# A nanobody against a DUF2007 domain-containing protein

Q: What stands out on this target's binding site?

A: An arginine near the end of a helix, with a second arginine close by in sequence and a glutamate on a nearby loop. Between these charges and a patch of glutamates lies an oily surface. The target is a DUF2007 domain-containing protein from Alphaproteobacteria, and the sequence shown may be only one of its domains. The binder is a nanobody. Every structure and outcome here comes from a structure prediction model; no assay has measured any of them.

Target sequence: MIEIFATDNNVIISRISALFDGAEVPFVVLGNHASLLGGGIMGIGQRVMVEEEYIPHALRLIREIGLESDVDFAAGLE

Starting nanobody: EVQLVESGGGLVQAGGSLRLSCVASGITLGNNFLAWYRQPPGNERDWVATILQDRENYADSVKGRFTVSRDNAKNTLYLQMNSLEPEDTATYYCWDTRGDIWGQGTLVTVSS

Q: How does the starting nanobody meet that site?

A: Residues are numbered sequentially along each chain. The arginine is the target's Arg63, which is hydrogen bonded by both the backbone and the side chain of the binder's Thr97. Nearby in CDR3, Asp100 pairs with the target's Arg60, Arg98 pairs with its Glu78, and Trp95 covers Ile55, Pro56 and Leu59. In CDR1, Phe33 sits against the target's Ile2, Ile55 and Leu77, and its backbone bonds to that of Gly76. Framework residues Tyr37, Trp47 and Trp102 cover the region around the target's Glu52, Glu53 and Pro56. The binder's Asp46 lies near Glu53, an unfavorable pairing of like charges. This nanobody is the first template.

## 1. Phe33 to Ile

Q: Phe33 is the CDR1 residue on the oily patch. What follows when it becomes Ile?

A: The variant is inferior by the score, so the template stays. Phe33 touches Ile2, Ile55 and Leu77 in the template, but the model offers no reliable placement for the variant, so its new contacts cannot be read. Ile is also oily, but it is smaller and not aromatic, which may leave the patch less well covered.

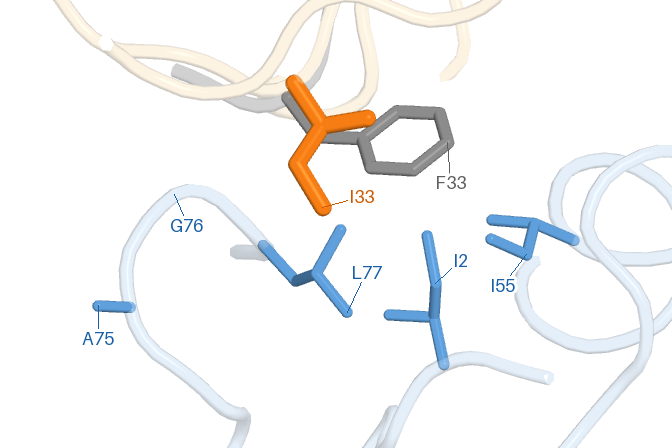
Close-up of Phe33 to Ile, with the old side chain gray, the new one orange, and target residues Ile2, Ile55, Ala75, Gly76 and Leu77 blue. Each close-up shows one of several predicted models, with close polar atoms joined by dashes; only those that persist from model to model count as bonds in the text.

## 2. Asn32 to Leu, Thr50 to Asp, Arg98 to Ser, Asp100 to Thr

Q: What do these four changes, one in CDR1, one in CDR2 and two in CDR3, do together?

A: Predicted binding is much weaker, and the template is kept. Arg98 and Asp100 hold the salt bridges to the target's Glu78 and Arg60, while Asn32 and Thr50 only graze Gly76 and Glu52. Ser and Thr carry no charge, so neither salt bridge can form, a likely part of the loss. The four changes cannot be separated.

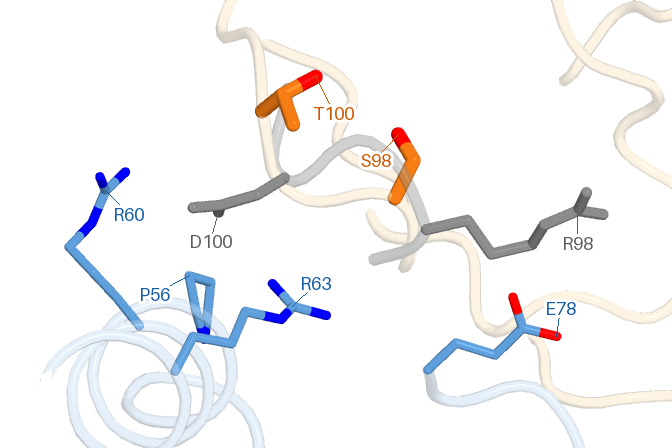
Close-up of Asp100 to Thr and Arg98 to Ser, laid onto the earlier design's pose, with target residues Pro56, Arg60, Arg63 and Glu78.

## 3. Phe33 to Tyr, Leu52 to Val, Arg98 to Lys

Q: Each of these changes keeps the general character of the side chain. How does the set fare?

A: It is predicted to be harmful, and the template does not change. Phe33 covers the oily patch, Leu52 in CDR2 lightly meets the target's Ala75 and Gly76, and Arg98 pairs with Glu78. Aromatic stays aromatic, oily stays oily and positive stays positive, so simple chemistry does not explain the drop. With no dependable pose, the contacts do not explain it either.

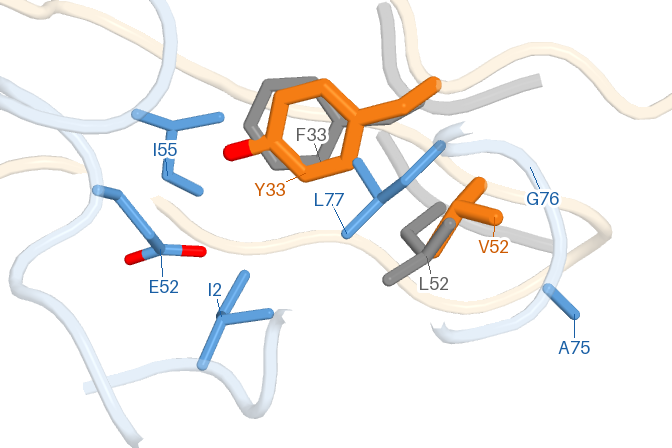
Close-up of Phe33 to Tyr and Leu52 to Val, with target residues Ile2, Glu52, Ile55, Ala75, Gly76 and Leu77.

## 4. Thr28 to Ser, Asn57 to Lys, Thr97 to Val, Arg98 to Lys

Q: This set spans all three CDRs. What is its effect?

A: The modelled interaction gets much weaker, leaving the template in place. Thr28 has no lasting contact with the target, and Asn57 only brushes Glu52. Thr97 is more involved, bonding to Arg63 and resting on Leu77. Val cannot make the side chain's hydrogen bond, which may contribute, but the four changes are not isolated and the model gives no firm new pose.

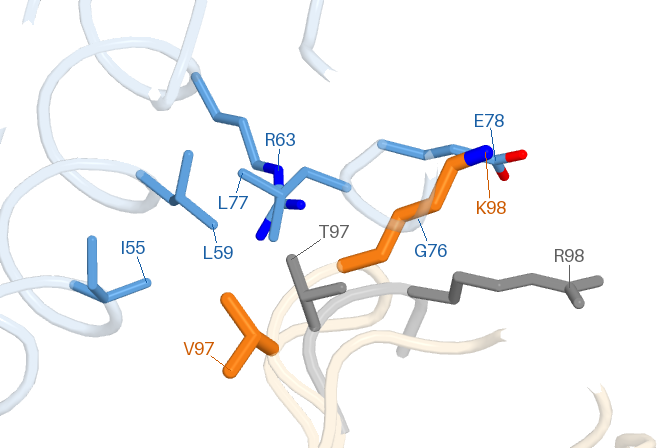
Close-up of Thr97 to Val and Arg98 to Lys, laid onto the earlier design's pose, with target residues Ile55, Leu59, Arg63, Gly76, Leu77 and Glu78.

## 5. Leu52 to Asp, Trp95 to Met, Thr97 to Asn, Asp100 to Val

Q: Three of these changes fall in CDR3 and one in CDR2. Where do they leave the design?

A: It is inferior by the score, and the earlier template continues. Trp95 spreads over the target's Ile55, Pro56 and Leu59, and Asp100 pairs with Arg60. Met is narrower than Trp and Val has no charge, so both contacts are plausibly poorer. The round cannot say which change matters most.

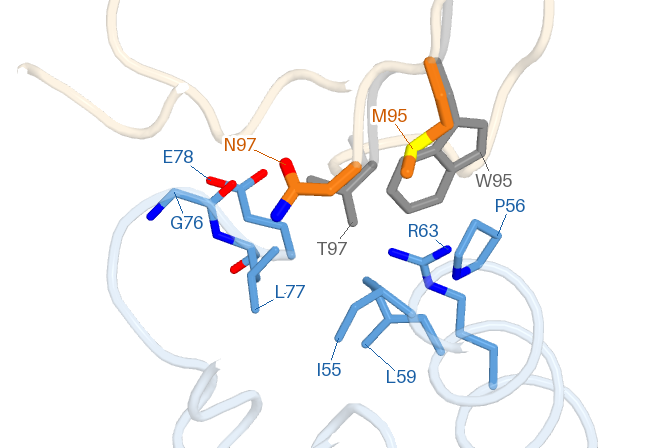
Close-up of Thr97 to Asn and Trp95 to Met, laid onto the earlier design's pose, with target residues Ile55, Pro56, Leu59, Arg63, Gly76, Leu77 and Glu78.

## 6. Thr97 to Leu

Q: Thr97 is the CDR3 residue bonded to Arg63. What does Leu do in its place?

A: The modelled interface deteriorates, so Thr97 remains in the template. Its side chain is small and polar, bonding to Arg63 while also touching Leu77. Leu is bulkier and cannot make that side-chain bond; its size may be the problem. No trustworthy pose shows what replaces the old contacts.

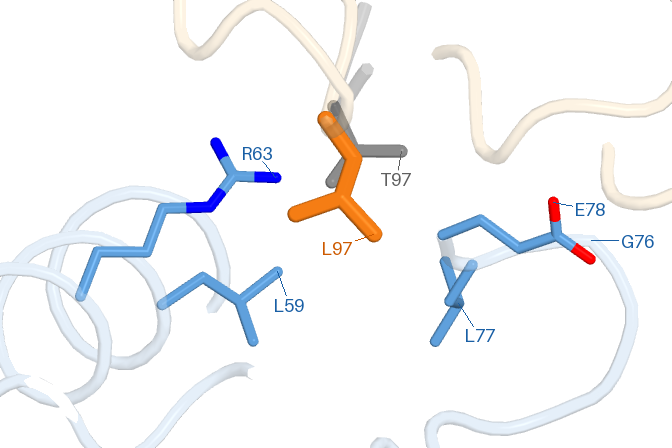
Close-up of Thr97 to Leu, with target residues Leu59, Arg63, Gly76, Leu77 and Glu78.

## 7. Phe33 to Gly, Thr97 to Asn, Asp100 to Glu

Q: Here CDR1 loses a side chain while two CDR3 residues change. What is the result?

A: Predicted binding is far weaker, and the template carries on unchanged. Phe33 supplies the contact with Ile2, Ile55 and Leu77, and Gly has no side chain to replace it, a probable source of loss. Glu keeps the negative charge of Asp100 but is longer. Its own effect stays hidden in the group, as does that of Asn97.

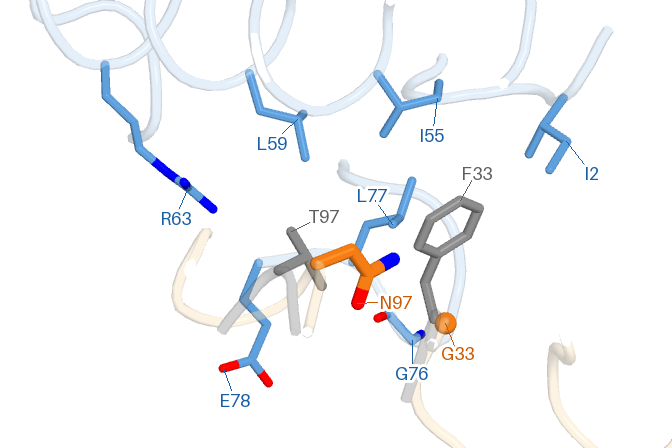
Close-up of Thr97 to Asn and Phe33 to Gly, laid onto the earlier design's pose, with target residues Ile2, Ile55, Leu59, Arg63, Gly76, Leu77 and Glu78.

## 8. Phe33 to Tyr, Glu56 to Thr, Thr97 to Ala

Q: What happens when these three changes, one in each CDR, are made together?

A: The set is predicted to be harmless, roughly level with the template, which stays. Tyr33 keeps every listed contact of Phe33. Ala97 gives up the side-chain bond to Arg63 but retains the backbone bond and the touch on Leu77. Residue 56 has no steady contact before or after. Asp100 now also pairs with Arg63, which may offset the lost bond.

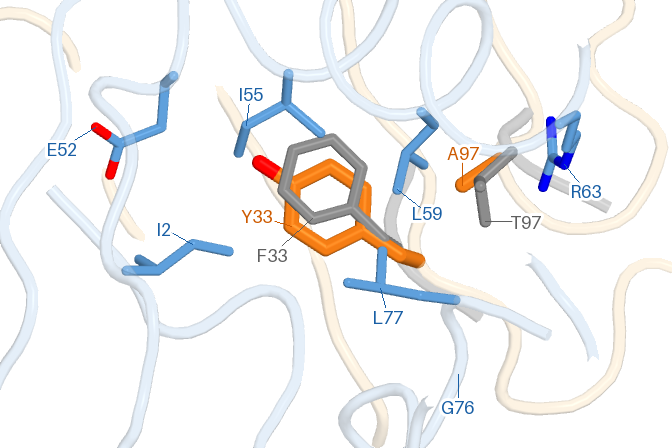
Close-up of Phe33 to Tyr and Thr97 to Ala, with target residues Ile2, Glu52, Ile55, Leu59, Arg63, Gly76 and Leu77.

## 9. Asn57 to Ser

Q: Asn57 sits at the edge of the site in CDR2. Does Ser alter the outcome?

A: Hardly: the modelled interaction is about as strong as before, and the template is retained. Both side chains make only a slight contact with the target's Glu52. Ser is small and polar, which probably explains why it is tolerated. Asp100 again gains a salt bridge with Arg63, though without a clear benefit.

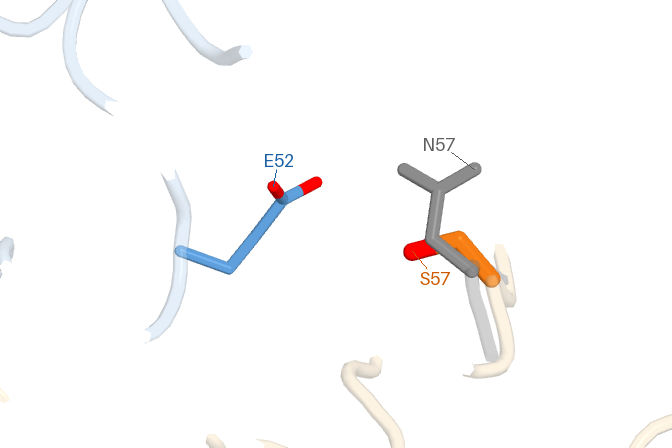
Close-up of Asn57 to Ser, with target residue Glu52.

## 10. Asn57 to His

Q: What if the same CDR2 position takes His instead?

A: This variant is inferior by the score, and Asn57 stays in the template. The old contact with Glu52 is slight, and the model does not settle on a new one. His is bulkier than Asn or Ser, so crowding is a possible reason.

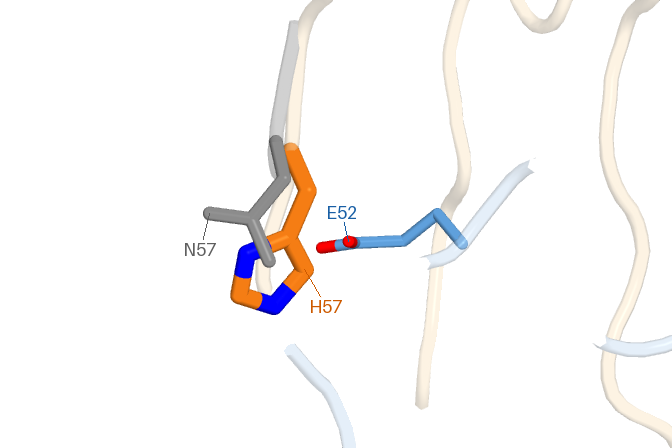
Close-up of Asn57 to His, laid onto the earlier design's pose, with target residue Glu52.

## 11. Asn31 to Phe, Asn32 to Phe, Thr97 to Glu

Q: Two CDR1 residues become aromatic and one CDR3 residue becomes acidic. How does the design respond?

A: The modelled interface deteriorates badly, and the template holds. Asn31 and Asn32 make only light contact with Gly76, whereas Thr97 bonds to Arg63. A negative Glu might seem suited to an arginine, but it is much larger than Thr. Two added Phe side chains also bring bulk, so the cause cannot be assigned to one change.

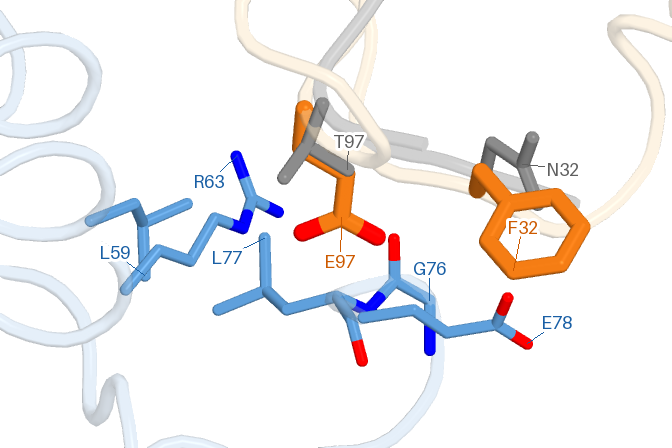
Close-up of Thr97 to Glu and Asn32 to Phe, laid onto the earlier design's pose, with target residues Leu59, Arg63, Gly76, Leu77 and Glu78.

## 12. Arg98 to Tyr

Q: Arg98 is the CDR3 partner of the target's Glu78. What does Tyr do there?

A: It is predicted to be very harmful, and Arg98 is kept. The template has a salt bridge here, and Tyr has no positive charge with which to form one. That loss is the likeliest reason, although no reliable pose shows where Tyr goes.

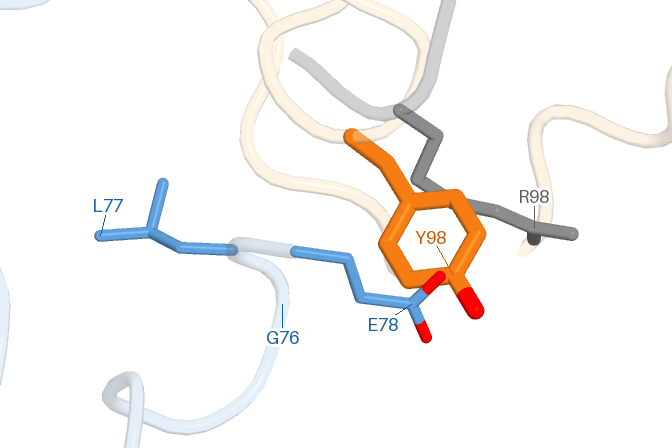
Close-up of Arg98 to Tyr, laid onto the earlier design's pose, with target residues Gly76, Leu77 and Glu78.

## 13. Thr50 to Leu

Q: Thr50, in CDR2, lies beside the target's Glu52. What does Leu bring?

A: Predicted binding is far weaker, so the template keeps Thr50. Its contact with Glu52 is only slight, too little to account for so large a drop. A bulkier, oily side chain may suit this spot beside a charged residue poorly, but the model gives no firm pose to confirm it.

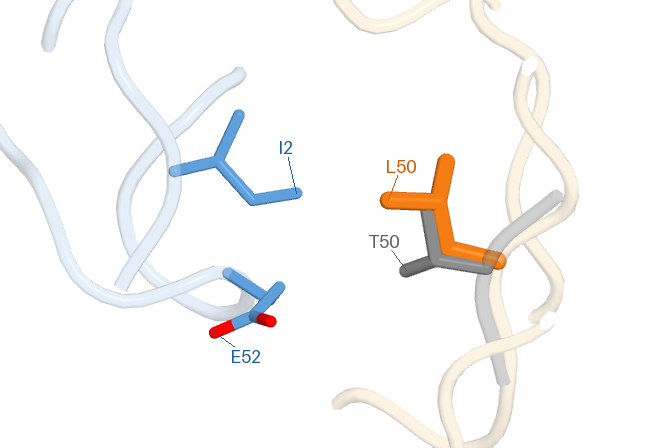
Close-up of Thr50 to Leu, laid onto the earlier design's pose, with target residues Ile2 and Glu52.

## 14. Phe33 to Tyr, Gln53 to Gly, Thr97 to Ala, Arg98 to Lys

Q: How does this set across the three CDRs compare with the template?

A: It is superior by the score and becomes the new template, carrying Tyr33, Gly53, Ala97 and Lys98. Tyr33 keeps the contacts of Phe33, and Ala97 keeps the backbone bond to Arg63. Gly53 loses a faint touch on Ala75. Lys98 stays against Glu78, though no longer in a listed salt bridge, while Asp100 adds one with Arg63. Tyr33 and Ala97 were neutral alongside Thr56, which hints that Gly53, Lys98 or the combination matters, without settling which.

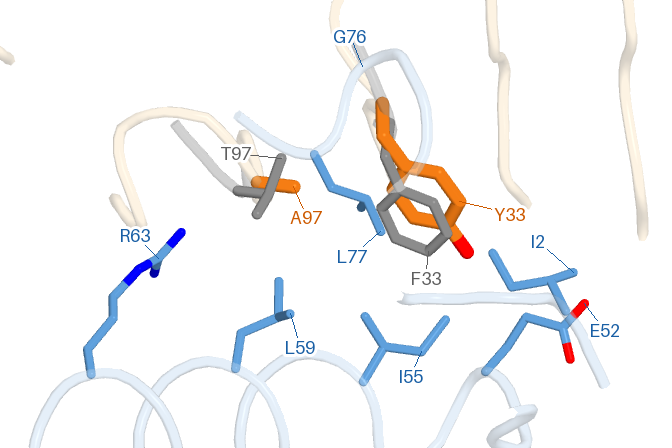
Close-up of Phe33 to Tyr and Thr97 to Ala, with target residues Ile2, Glu52, Ile55, Leu59, Arg63, Gly76 and Leu77.

## 15. Leu52 to Val

Q: Leu52 is the CDR2 residue near the target's Ala75 and Gly76. What does Val do in the new template?

A: The modelled interaction gets stronger, and Val52 joins the template. It makes the same light contacts as Leu52, while Tyr33 now also rests against Gly76. The shorter oily side chain may leave more room there. Val52 also appeared in the losing set of round 3, so its value seems to depend on its surroundings.

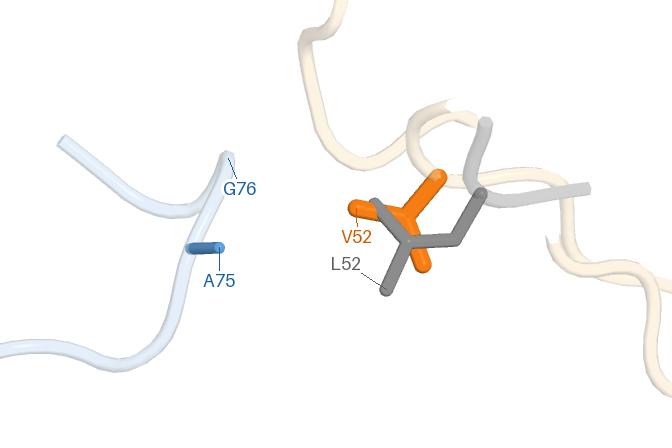
Close-up of Leu52 to Val, with target residues Ala75 and Gly76.

## 16. Tyr33 to Asn

Q: Position 33 is now Tyr. What follows if it becomes Asn?

A: The modelled interface deteriorates sharply, and Tyr33 stays. Tyr33 covers Ile2, Ile55, Gly76 and Leu77. Asn is small, polar and not aromatic, so it probably covers this oily patch poorly. The model finds no dependable pose for it.

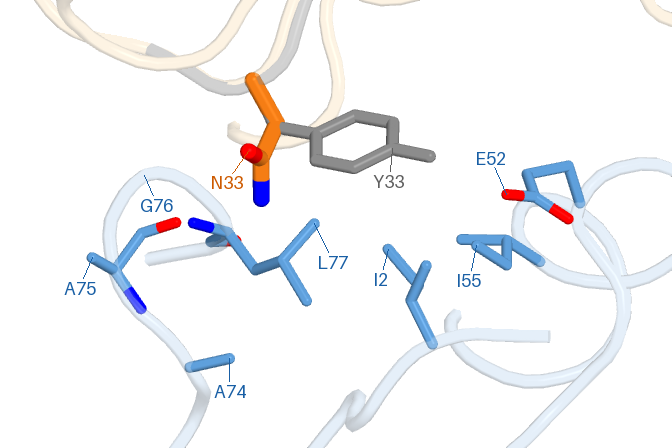
Close-up of Tyr33 to Asn, laid onto the earlier design's pose, with target residues Ile2, Glu52, Ile55, Ala74, Ala75, Gly76 and Leu77.

## 17. Thr28 to Ile, Gly30 to Glu, Leu34 to Thr

Q: These three positions lie in CDR1. What do they do as a group?

A: They are predicted to be helpful, and the template takes on Ile28, Glu30 and Thr34. None of the three has a steady contact with the target, before or after. The contacts therefore do not explain the gain, and no single change can be credited.

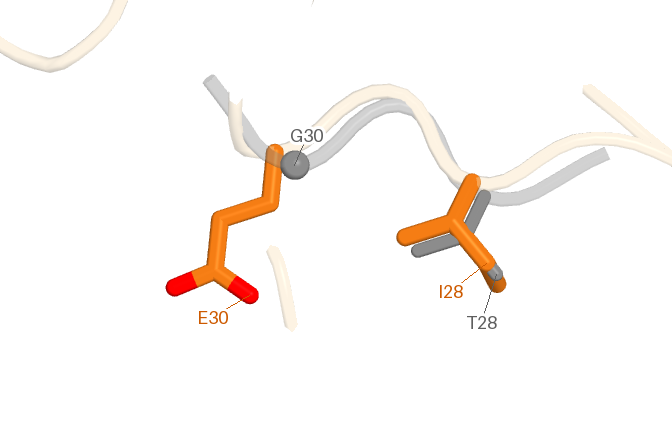
Close-up of Thr28 to Ile and Gly30 to Glu, where no target residue is close enough to be drawn.

## 18. Tyr33 to His, Asn57 to His, Asp100 to Trp

Q: One residue changes in each CDR. What becomes of the design?

A: It is far inferior by the score, and the template stands. In that template Tyr33 covers the oily patch, Asn57 hydrogen bonds to Glu52, and Asp100 pairs with both Arg60 and Arg63. Trp has no negative charge to offer the arginines, a likely part of the loss. The shares of the two His changes are unknown.

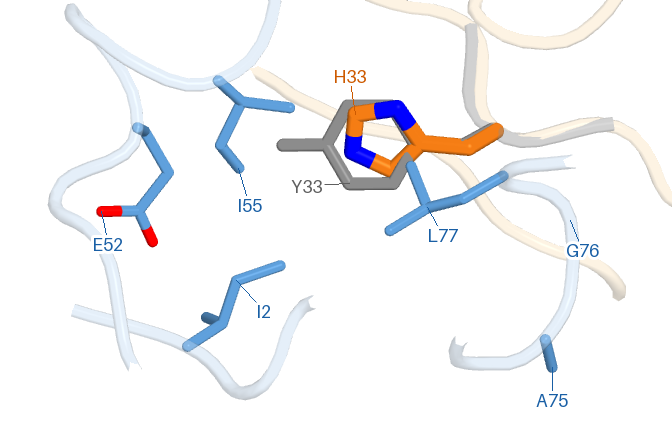
Close-up of Tyr33 to His, laid onto the earlier design's pose, with target residues Ile2, Glu52, Ile55, Ala75, Gly76 and Leu77.

## The best design

Q: Which design leads at the end?

A: The template from round 17, which is far superior to the starting nanobody by the score. It differs from the start by Ile28, Glu30, Tyr33, Thr34, Val52, Gly53, Ala97 and Lys98. Its modelled interface is only moderately confident, and whether it binds in reality is unknown.

Final sequence: EVQLVESGGGLVQAGGSLRLSCVASGIILENNYTAWYRQPPGNERDWVATIVGDRENYADSVKGRFTVSRDNAKNTLYLQMNSLEPEDTATYYCWDAKGDIWGQGTLVTVSS

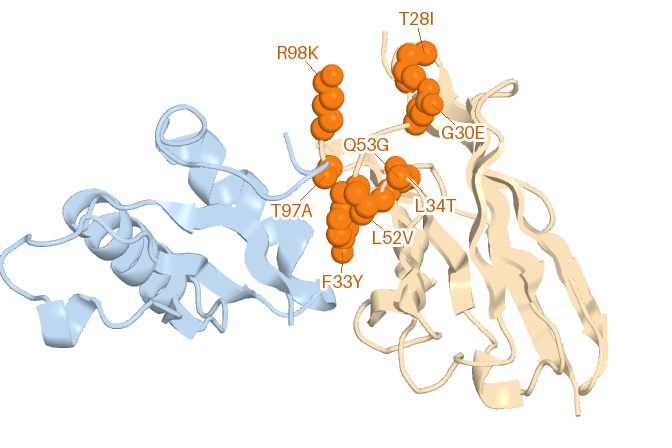
The whole final complex, with the target pale blue, the binder pale orange, and the side chains that differ from the start as orange spheres.

## What this target wants from a binder

Q: Which positions carry the interface, and what should each one hold?

A: The predictions favor a large aromatic at position 33, against the target's Ile2, Ile55 and Leu77. Phe and Tyr both serve, while Ile and Asn each fail alone. Position 97 favors something small beside Arg63: Thr and Ala are accepted, and Leu is not. Position 98 favors a positive charge facing Glu78. Tyr fails there alone, and Lys succeeds in one set but also appears in two losing ones.

Asp100 faces Arg60 and Arg63, and every set that replaces it loses. It is never tested alone, so keeping it is sensible rather than proven. The same caution applies to Trp95 over Ile55, Pro56 and Leu59, which changes only once, within a losing group. Tyr37, Trp47 and Trp102 complete the contact around Glu52, Glu53 and Pro56 and are never changed.

Q: What is best avoided?

A: The predictions disfavor Leu at position 50 and His at position 57, both near Glu52; Asn or Ser suits position 57 better. At position 52, Val helps in the later template, but not in the earlier set that contained it. Finally, the gain from the CDR1 changes at 28, 30 and 34 is a reminder that residues away from the target can matter for reasons the contacts do not show.